# Nanobody swaps against molybdenum cofactor biosynthesis protein D

Target, molybdenum cofactor biosynthesis protein D from Deferribacter: MIKVKAFADLTKYISKDGKFETFFDNQGKSVRVKDIVDFYNIPLNDIKIILVNGKDASLETEVNDNDTVTFFSPVGGG

Starting nanobody, numbered sequentially: QVQLVESGGGLVQAGDSLRLSCAASGRTSSLSGMAWFRQAPGKEREFVAAINFSLELTYYADSVRGRFTISKDNAKNTVNLRMNSLKSEDTAIYYCAATLGFRYGGYYPAESYDYWGQGTQVTVSS

This is the structural model for those sequences.
């Protein structure tokens, strides 16, 4: 399982109840951040910052089982 | 726009196998995945199985895990559901669904799916 966190306007892509985190079932496969973005259909223009395990990451960053991916929106002040 | 057409439903005996197919047509290149749902008389529509196209990951409801297999035929834009060891409780209308993205917590919620077929009846007699 990969923990996926999303904040501000991005939470709606990962949950219906406003929770800031969910679990992506990667079924033991290594994936890239891009694959998670595509799975939830998160618009790229809405993503300002990507972290993997608390460190700066990109769409090409590999994500392994038990990792955490976090997405931040540019819309925090709006 | 995407159109979905289910086929392969019918009347079978308990223990039999059946293969459902869902053909997608129209603007299918933007689809992220497809799923099967089912609705038995007097019950709410429930999730059966889903396939994510880019990751090739498959997901199953607990009630069908190990008996049903979802797969994609890449040559035909067709998703299949092979149903083995059928039981009377599998009797339902089976609906194909397709999505541009598994929003709202992923593959399970019906609200994640943008397009729906008309359904095909599966009846399992004992």
């Amino acid at each position: 399982m990969i923990k996926v966190k999303a904040f501000a306007d991005l939470t709606k892509y990962i949950s219906k109840d406003g929770k800031f985190e969910t679990f992506f079932d990667n079924q033991g496969k290594s994936v890239r951040v891009k694959d998670i973005v595509d799975f939830y259909n998160i618009p790229l223009n809405d993503i300002k910052i990507i972290l993997v395990n608390g460190k700066d990451a990109s769409l090409e960053t590999e994500v392994n089982d038990n990792d955490t991916v976090t997405f931040f929106s540019p819309v925090g002040g709006g | 726009q995407v159109q979905l057409v289910e086929s392969g439903g019918g009347l079978v005996q308990a223990g039999d196998s059946l293969r459902l197919s869902c053909a997608a047509s129209g603007r299918t290149s933007s689809l992220s995945g497809m799923a099967w749902f089912r609705q038995a008389p007097g019950k709410e529509r429930e999730f059966v199985a889903a396939i994510n196209f880019s990751l090739e990951l498959t997901y199953y409801a607990d009630s069908v895990r190990g008996r049903f297999t979802i797969s994609k035929d890449n040559a035909k834009n067709t998703v299949n559901l092979r149903m083995n060891s059928l039981k009377s409780e599998d009797t339902a209308i089976y609906y194909c669904a397709a999505t541009l993205g598994f929003r709202y917590g992923g593959y399970y919620p019906a609200e994640s799916y943008d397009y729906w077929g008309q359904g095909t009846q599966v009846t399992v007699s004992s």

All structures and outcomes below are computed predictions, and none was measured experimentally.

## Step 1: p.Asn52Phe

It would seem that p.Asn52Phe left predicted affinity for the target far higher. The starting binder had no reliable docked position. With Phe52 in CDR2 it acquired one, the ring lying against target Phe24, on a strand, and Asp38 and Phe39, on a helix. This partly aromatic patch probably suited a large nonpolar ring better than a small amide. The design became the baseline.

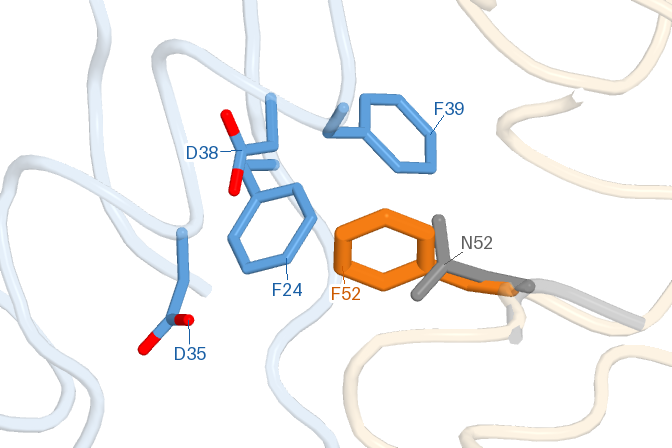
The p.Asn52Phe swap (old side chain gray, new orange) beside target Phe24, Asp35, Asp38 and Phe39 (blue). Each close-up shows one of several predicted models, with close polar atoms joined by dashes; a bond that most other predictions lack is treated as absent in the text.

## Step 2: p.Tyr59Leu

In the model, p.Tyr59Leu rendered the binder less potent at binding. Tyr59, in CDR2, had hydrogen-bonded to the backbone of target Asp25 and rested against Asp25 and Phe39. Leucine, with neither ring nor hydroxyl, made no lasting contact, and several CDR3 contacts also shifted. Tyr59 was retained.

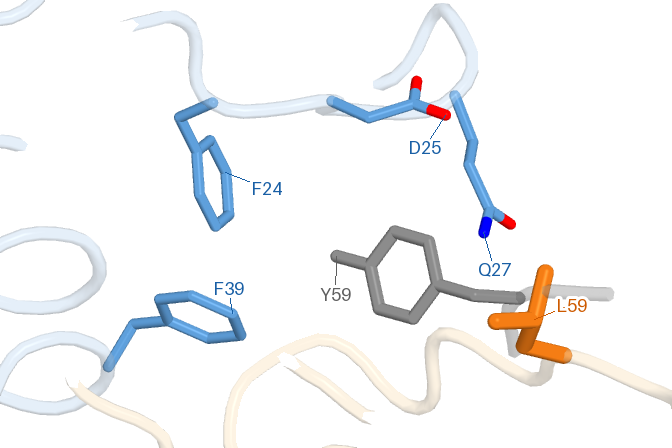
The p.Tyr59Leu swap with target Phe24, Asp25, Gln27 and Phe39.

## Step 3: p.Ser32Arg and p.Leu57Met

Together, p.Ser32Arg and p.Leu57Met improved predicted affinity. In CDR1, Arg32 kept serine's hydrogen bond to the backbone of target Asp38, and added a salt bridge to Asp38, a hydrogen bond to Asn41 and packing against both. In CDR2, Met57 kept leucine's contacts with target Asn26 and Lys29 but not Gln27. Binder Tyr107 gained a hydrogen bond to target Asp25. Charge pairing was a plausible contributor, although neither swap was isolated. Both entered the baseline.

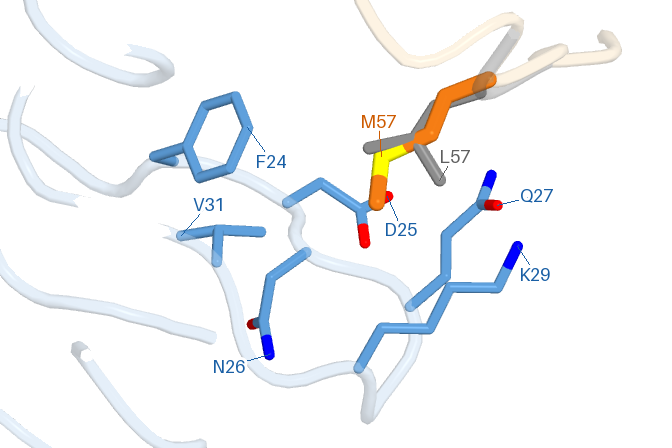
The p.Leu57Met swap with target Phe24, Asp25, Asn26, Gln27, Lys29 and Val31.

## Step 4: p.Tyr59Met and p.Tyr104Phe

The pair p.Tyr59Met and p.Tyr104Phe appeared to leave predicted affinity lower. Met59 still touched target Asp25 but lost tyrosine's hydrogen bond to its backbone and the contact with Gln27. Binder Tyr107 also lost its bond to Asp25. In CDR3, Phe104 lay against target Lys16 as tyrosine had. The losses pointed toward position 59 without proving it responsible, and neither swap was kept.

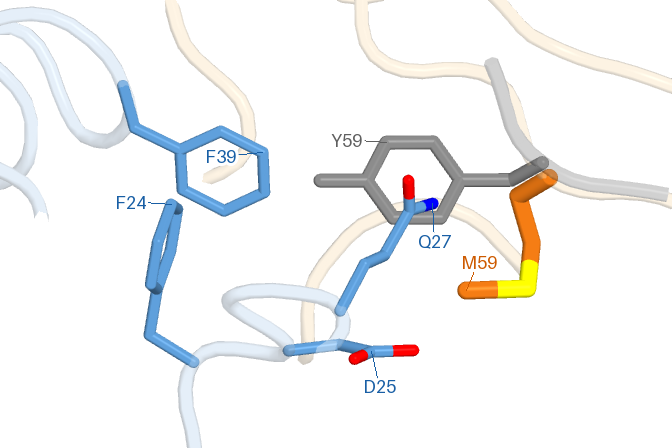
The p.Tyr59Met swap with target Phe24, Asp25, Gln27 and Phe39.

## Step 5: p.Thr58Val and p.Phe102Tyr

Combining p.Thr58Val with p.Phe102Tyr made the binder less potent in the prediction. Val58, in CDR2, preserved the main-chain hydrogen bond to target Gln27. Tyr102, in CDR3, preserved both the packing and the backbone pairing with target Phe39. The contacts did not explain the decline, and the baseline stood.

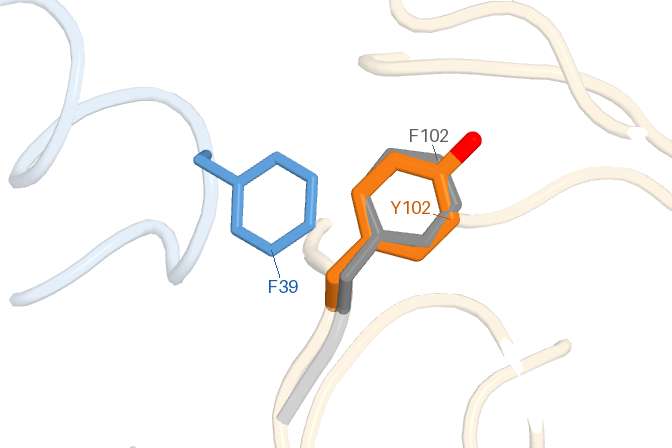
The p.Phe102Tyr swap with target Phe39.

## Step 6: p.Arg32Ser and p.Phe52Ser

Introducing p.Arg32Ser and p.Phe52Ser greatly weakened predicted affinity. Ser32 held only the hydrogen bond to the backbone of target Asp38, giving up the salt bridge and the Asn41 contacts. Ser52 reached target Phe39 but no longer Phe24 or Asp38. Binder Arg103 also lost its bonds to the backbone of target Tyr40 and Asn41. Either shortened side chain could have contributed, and both swaps were dropped.

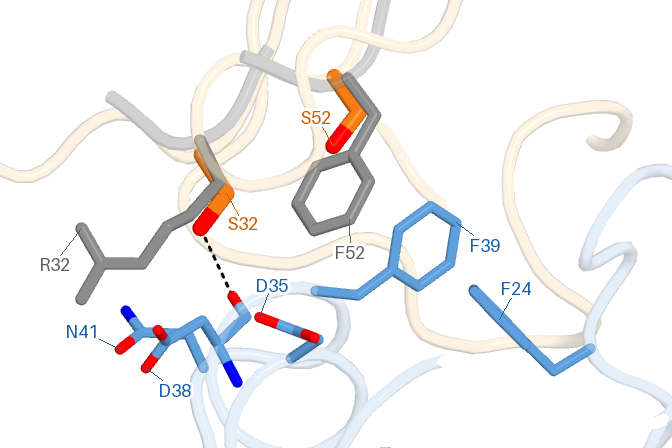
The p.Arg32Ser and p.Phe52Ser swaps with target Phe24, Asp35, Asp38, Phe39 and Asn41.

## Step 7: p.Tyr59Pro

It would seem that p.Tyr59Pro left computed affinity lower. Proline only grazed target Gln27 and lacked tyrosine's bond to the Asp25 backbone, while neighboring binder Thr58 lost its main-chain bond to Gln27. Leucine, methionine and proline had all forfeited the Asp25 bond, suggesting that this target loop favored tyrosine's reach and hydroxyl. Tyr59 stayed.

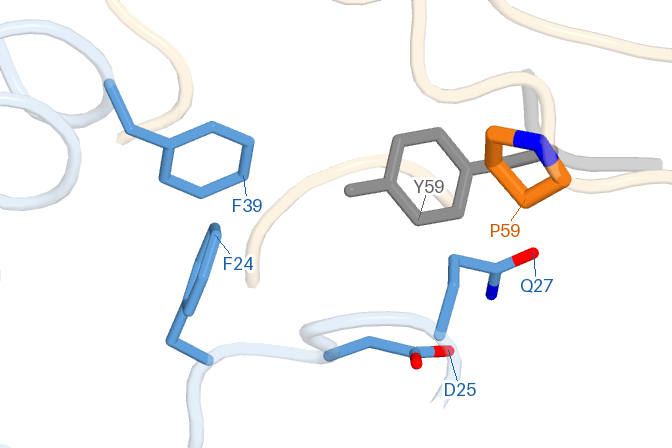
The p.Tyr59Pro swap with target Phe24, Asp25, Gln27 and Phe39.

## Step 8: p.Phe52Gly and p.Leu100Ile

Together, p.Phe52Gly and p.Leu100Ile rendered the modelled binder far less potent. Without a side chain, Gly52 lost the contacts with target Phe24, Asp38 and Phe39. Ile100, in CDR3, kept leucine's main-chain hydrogen bond to target Asn41. Removal of the ring was the likelier cause, though it was not tested alone here. The baseline was unchanged.

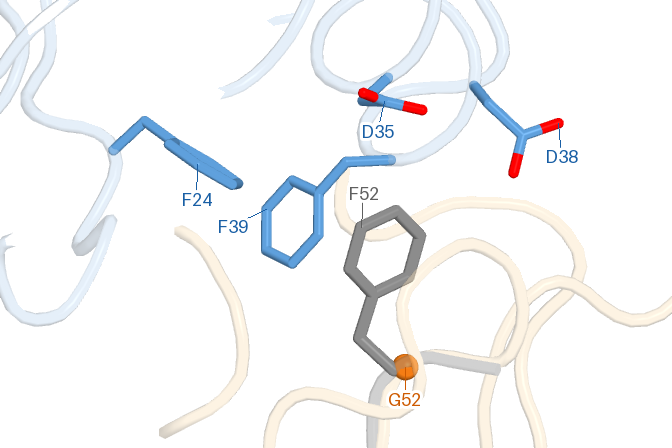
The p.Phe52Gly swap with target Phe24, Asp35, Asp38 and Phe39.

## Step 9: p.Ser54Arg and p.Tyr104Ser

The combination of p.Ser54Arg and p.Tyr104Ser improved predicted affinity. Ser54, in CDR2, had only brushed target Asp35 and Asp38. Arg54 lay against both and formed salt bridges with them, despite the like charge of nearby target Lys34. Ser104 maintained the contact with target Lys16, and binder Tyr107 gained packing against target Asp25. A long cation plausibly suited the acidic helix face, but the swaps could not be credited separately. Both joined the baseline.

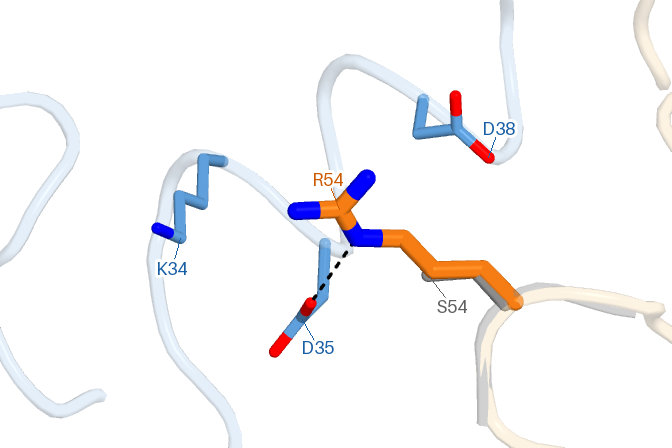
The p.Ser54Arg swap with target Lys34, Asp35 and Asp38.

## Step 10: p.Phe52Ser

On its own, p.Phe52Ser appeared to leave predicted affinity far lower. Serine again touched target Phe39 but not Phe24 or Asp38, and binder Arg103 lost its backbone pairing with target Ser15. This single swap supported the inference that the patch needed a side chain large enough to span it. Phe52 was retained.

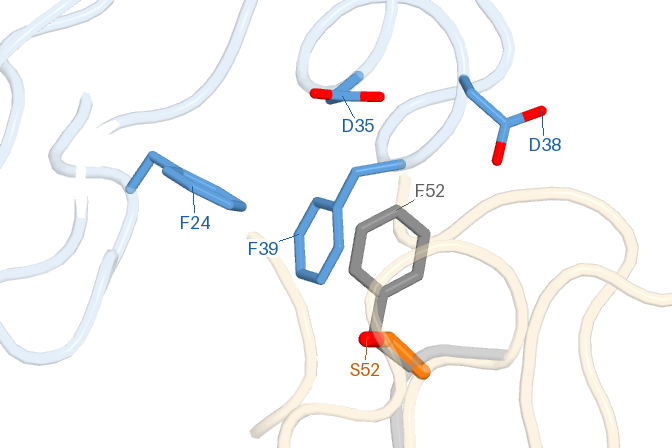
The p.Phe52Ser swap with target Phe24, Asp35, Asp38 and Phe39.

## Step 11: p.Gly101Ala and p.Phe102His

With p.Gly101Ala and p.Phe102His, the binder was predicted to be far less potent. In CDR3, Gly101 had skimmed target Phe39, Tyr40 and Asn41, while Phe102 had rested on Phe39 and paired with its backbone. The variant had no dependable pose. Crowding by the added methyl or the more polar ring might have been responsible, and neither swap was kept.

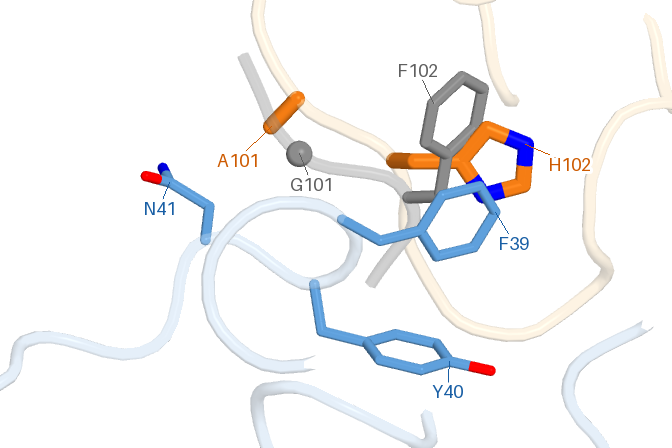
The p.Gly101Ala and p.Phe102His swaps with target Phe39, Tyr40 and Asn41.

## Step 12: p.Phe52Ile and p.Phe102Ile

Making p.Phe52Ile and p.Phe102Ile together sharply weakened predicted affinity. Both binder rings had lain against target Phe39, and without them the model could not place the binder reliably. Isoleucine is hydrophobic but branched rather than flat, so shape may have mattered at one or both positions. The baseline kept its phenylalanines.

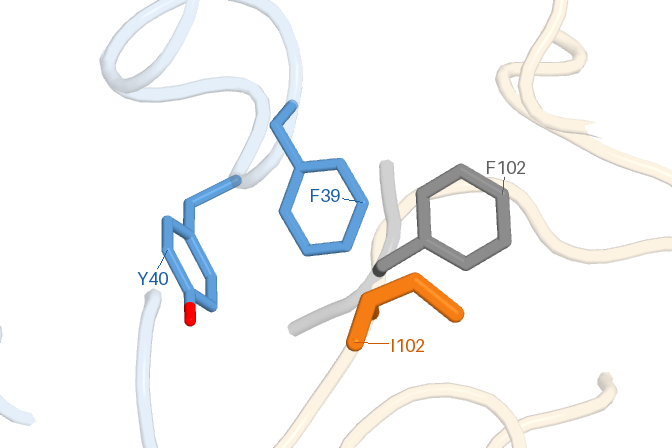
The p.Phe102Ile swap with target Phe39 and Tyr40.

## Step 13: p.Leu100Tyr

It would seem that p.Leu100Tyr left predicted affinity about where it was. Like leucine and isoleucine before it, Tyr100 bonded to target Asn41 through its main chain, which probably explained why the side chain mattered little. Leu100 remained in the baseline.

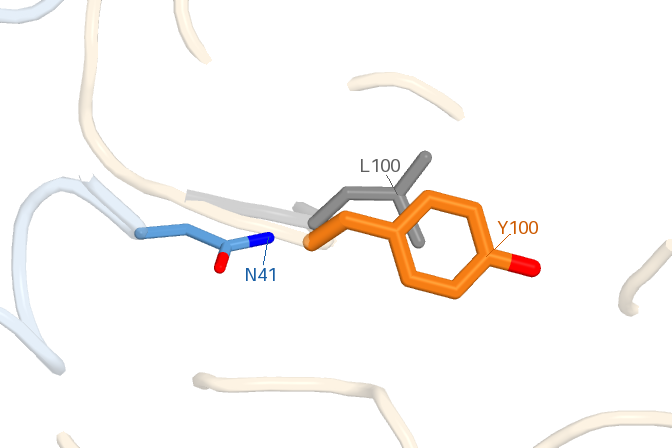
The p.Leu100Tyr swap with target Asn41.

## Step 14: p.Arg32Phe and p.Ser104Asn

The swaps p.Arg32Phe and p.Ser104Asn rendered the binder far less potent in the model. Phe32 leaned on target Asp38 but offered neither arginine's charge nor its hydrogen bonds. Asn104 still met target Lys16. Binder Phe52 also lost contact with target Phe24, and binder Arg54 its packing against target Asp35. Position 32 was the likelier source, though not isolated, and both swaps were discarded.

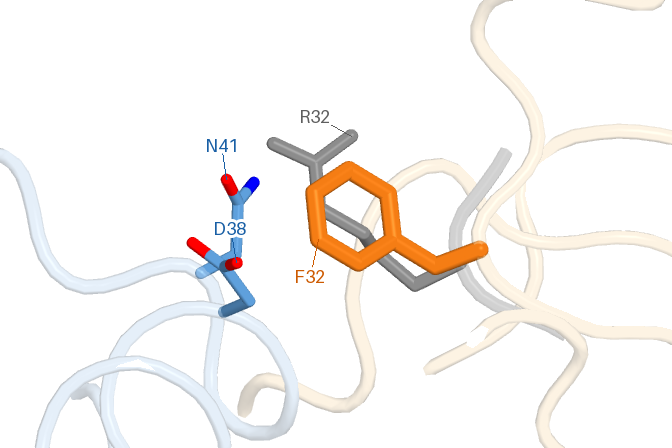
The p.Arg32Phe swap with target Asp38 and Asn41.

## Step 15: p.Arg32Asn

Alone, p.Arg32Asn greatly weakened predicted affinity. Like serine, asparagine bonded to the backbone of target Asp38 but formed no salt bridge and missed Asn41. Binder Tyr107 also lost its hold on target Asp25. A short, neutral hydrogen-bond donor was apparently insufficient, and Arg32 stayed.

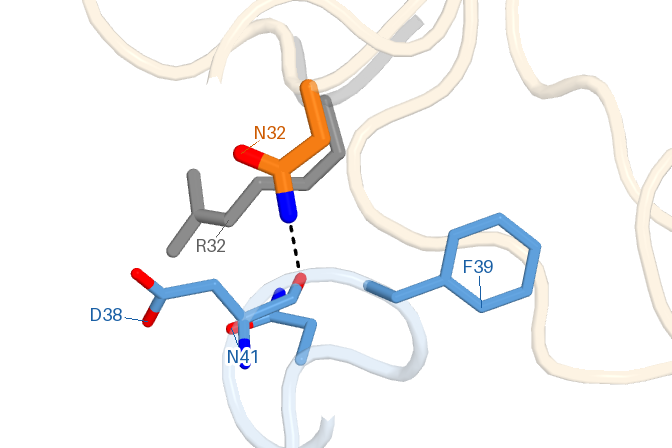
The p.Arg32Asn swap with target Asp38, Phe39 and Asn41.

## Step 16: p.Arg32Glu

The swap p.Arg32Glu appeared to leave computed affinity far lower. Glutamate put a negative charge where arginine had paired with target Asp38, and no trustworthy pose remained. Repulsion probably compounded the loss of the salt bridge. The baseline stood.

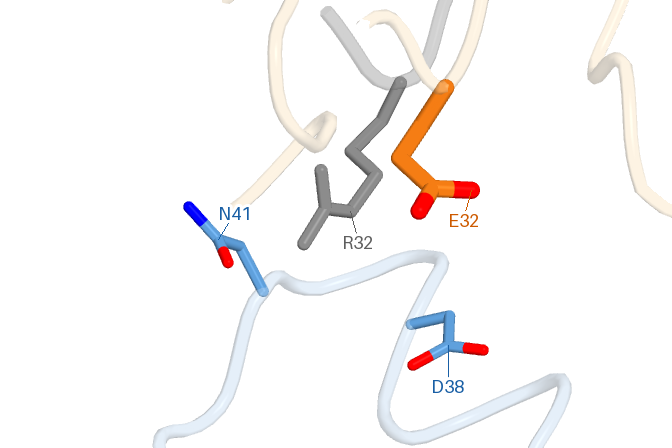
The p.Arg32Glu swap with target Asp38 and Asn41.

## Step 17: p.Gly101Asp

In the prediction, p.Gly101Asp made the binder far less potent. Aspartate pressed against target Tyr40 and Asn41, which glycine had only skimmed. However, binder Arg103 lost its hydrogen bonds to their backbone, and binder Arg32 its packing against Asn41. As may have happened with alanine, a side chain here seemed to disturb a close fit. Gly101 was retained.

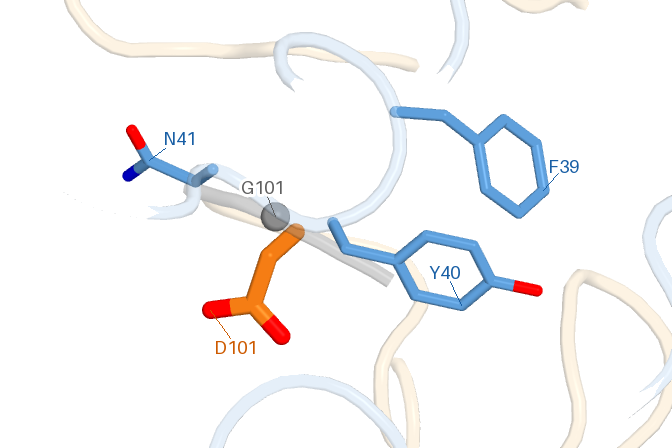
The p.Gly101Asp swap with target Phe39, Tyr40 and Asn41.

## The resulting design

The best design was the baseline from step 9, carrying p.Ser32Arg, p.Asn52Phe, p.Ser54Arg, p.Leu57Met and p.Tyr104Ser. It had a confidently modelled interface and far higher predicted affinity than the starting nanobody.

Final sequence: QVQLVESGGGLVQAGDSLRLSCAASGRTSSLRGMAWFRQAPGKEREFVAAIFFRLEMTYYADSVRGRFTISKDNAKNTVNLRMNSLKSEDTAIYYCAATLGFRSGGYYPAESYDYWGQGTQVTVSS

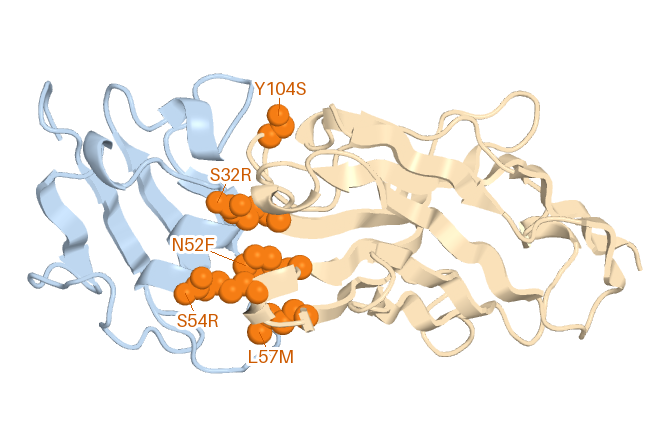
The whole final complex, with the target pale blue, the binder pale orange and side chains that differ from the start as orange spheres.

## What the predictions favored for this target

The predictions favored aromatic rings against the target's nonpolar patch, with binder Phe52 spanning target Phe24 and Phe39, and binder Phe102 resting on Phe39. They also favored long cations at the acidic helix face, with binder Arg32 on target Asp38 and Asn41, and binder Arg54 on target Asp35 and Asp38. Single swaps supported Phe52 and Arg32, whereas positions 54 and 102 were only changed alongside others.

The target's Asp25 loop was best served by tyrosine at binder position 59. Glycine at 101 probably let binder Arg103 reach the backbone of target Tyr40 and Asn41. Binder position 100 bonded through its main chain and tolerated tyrosine, while every residue tried at 104 kept contact with target Lys16.

The changes to avoid, on these predictions, were small side chains at binder position 52, neutral or acidic ones at 32, loss of the tyrosine at 59 and added bulk or negative charge at 101.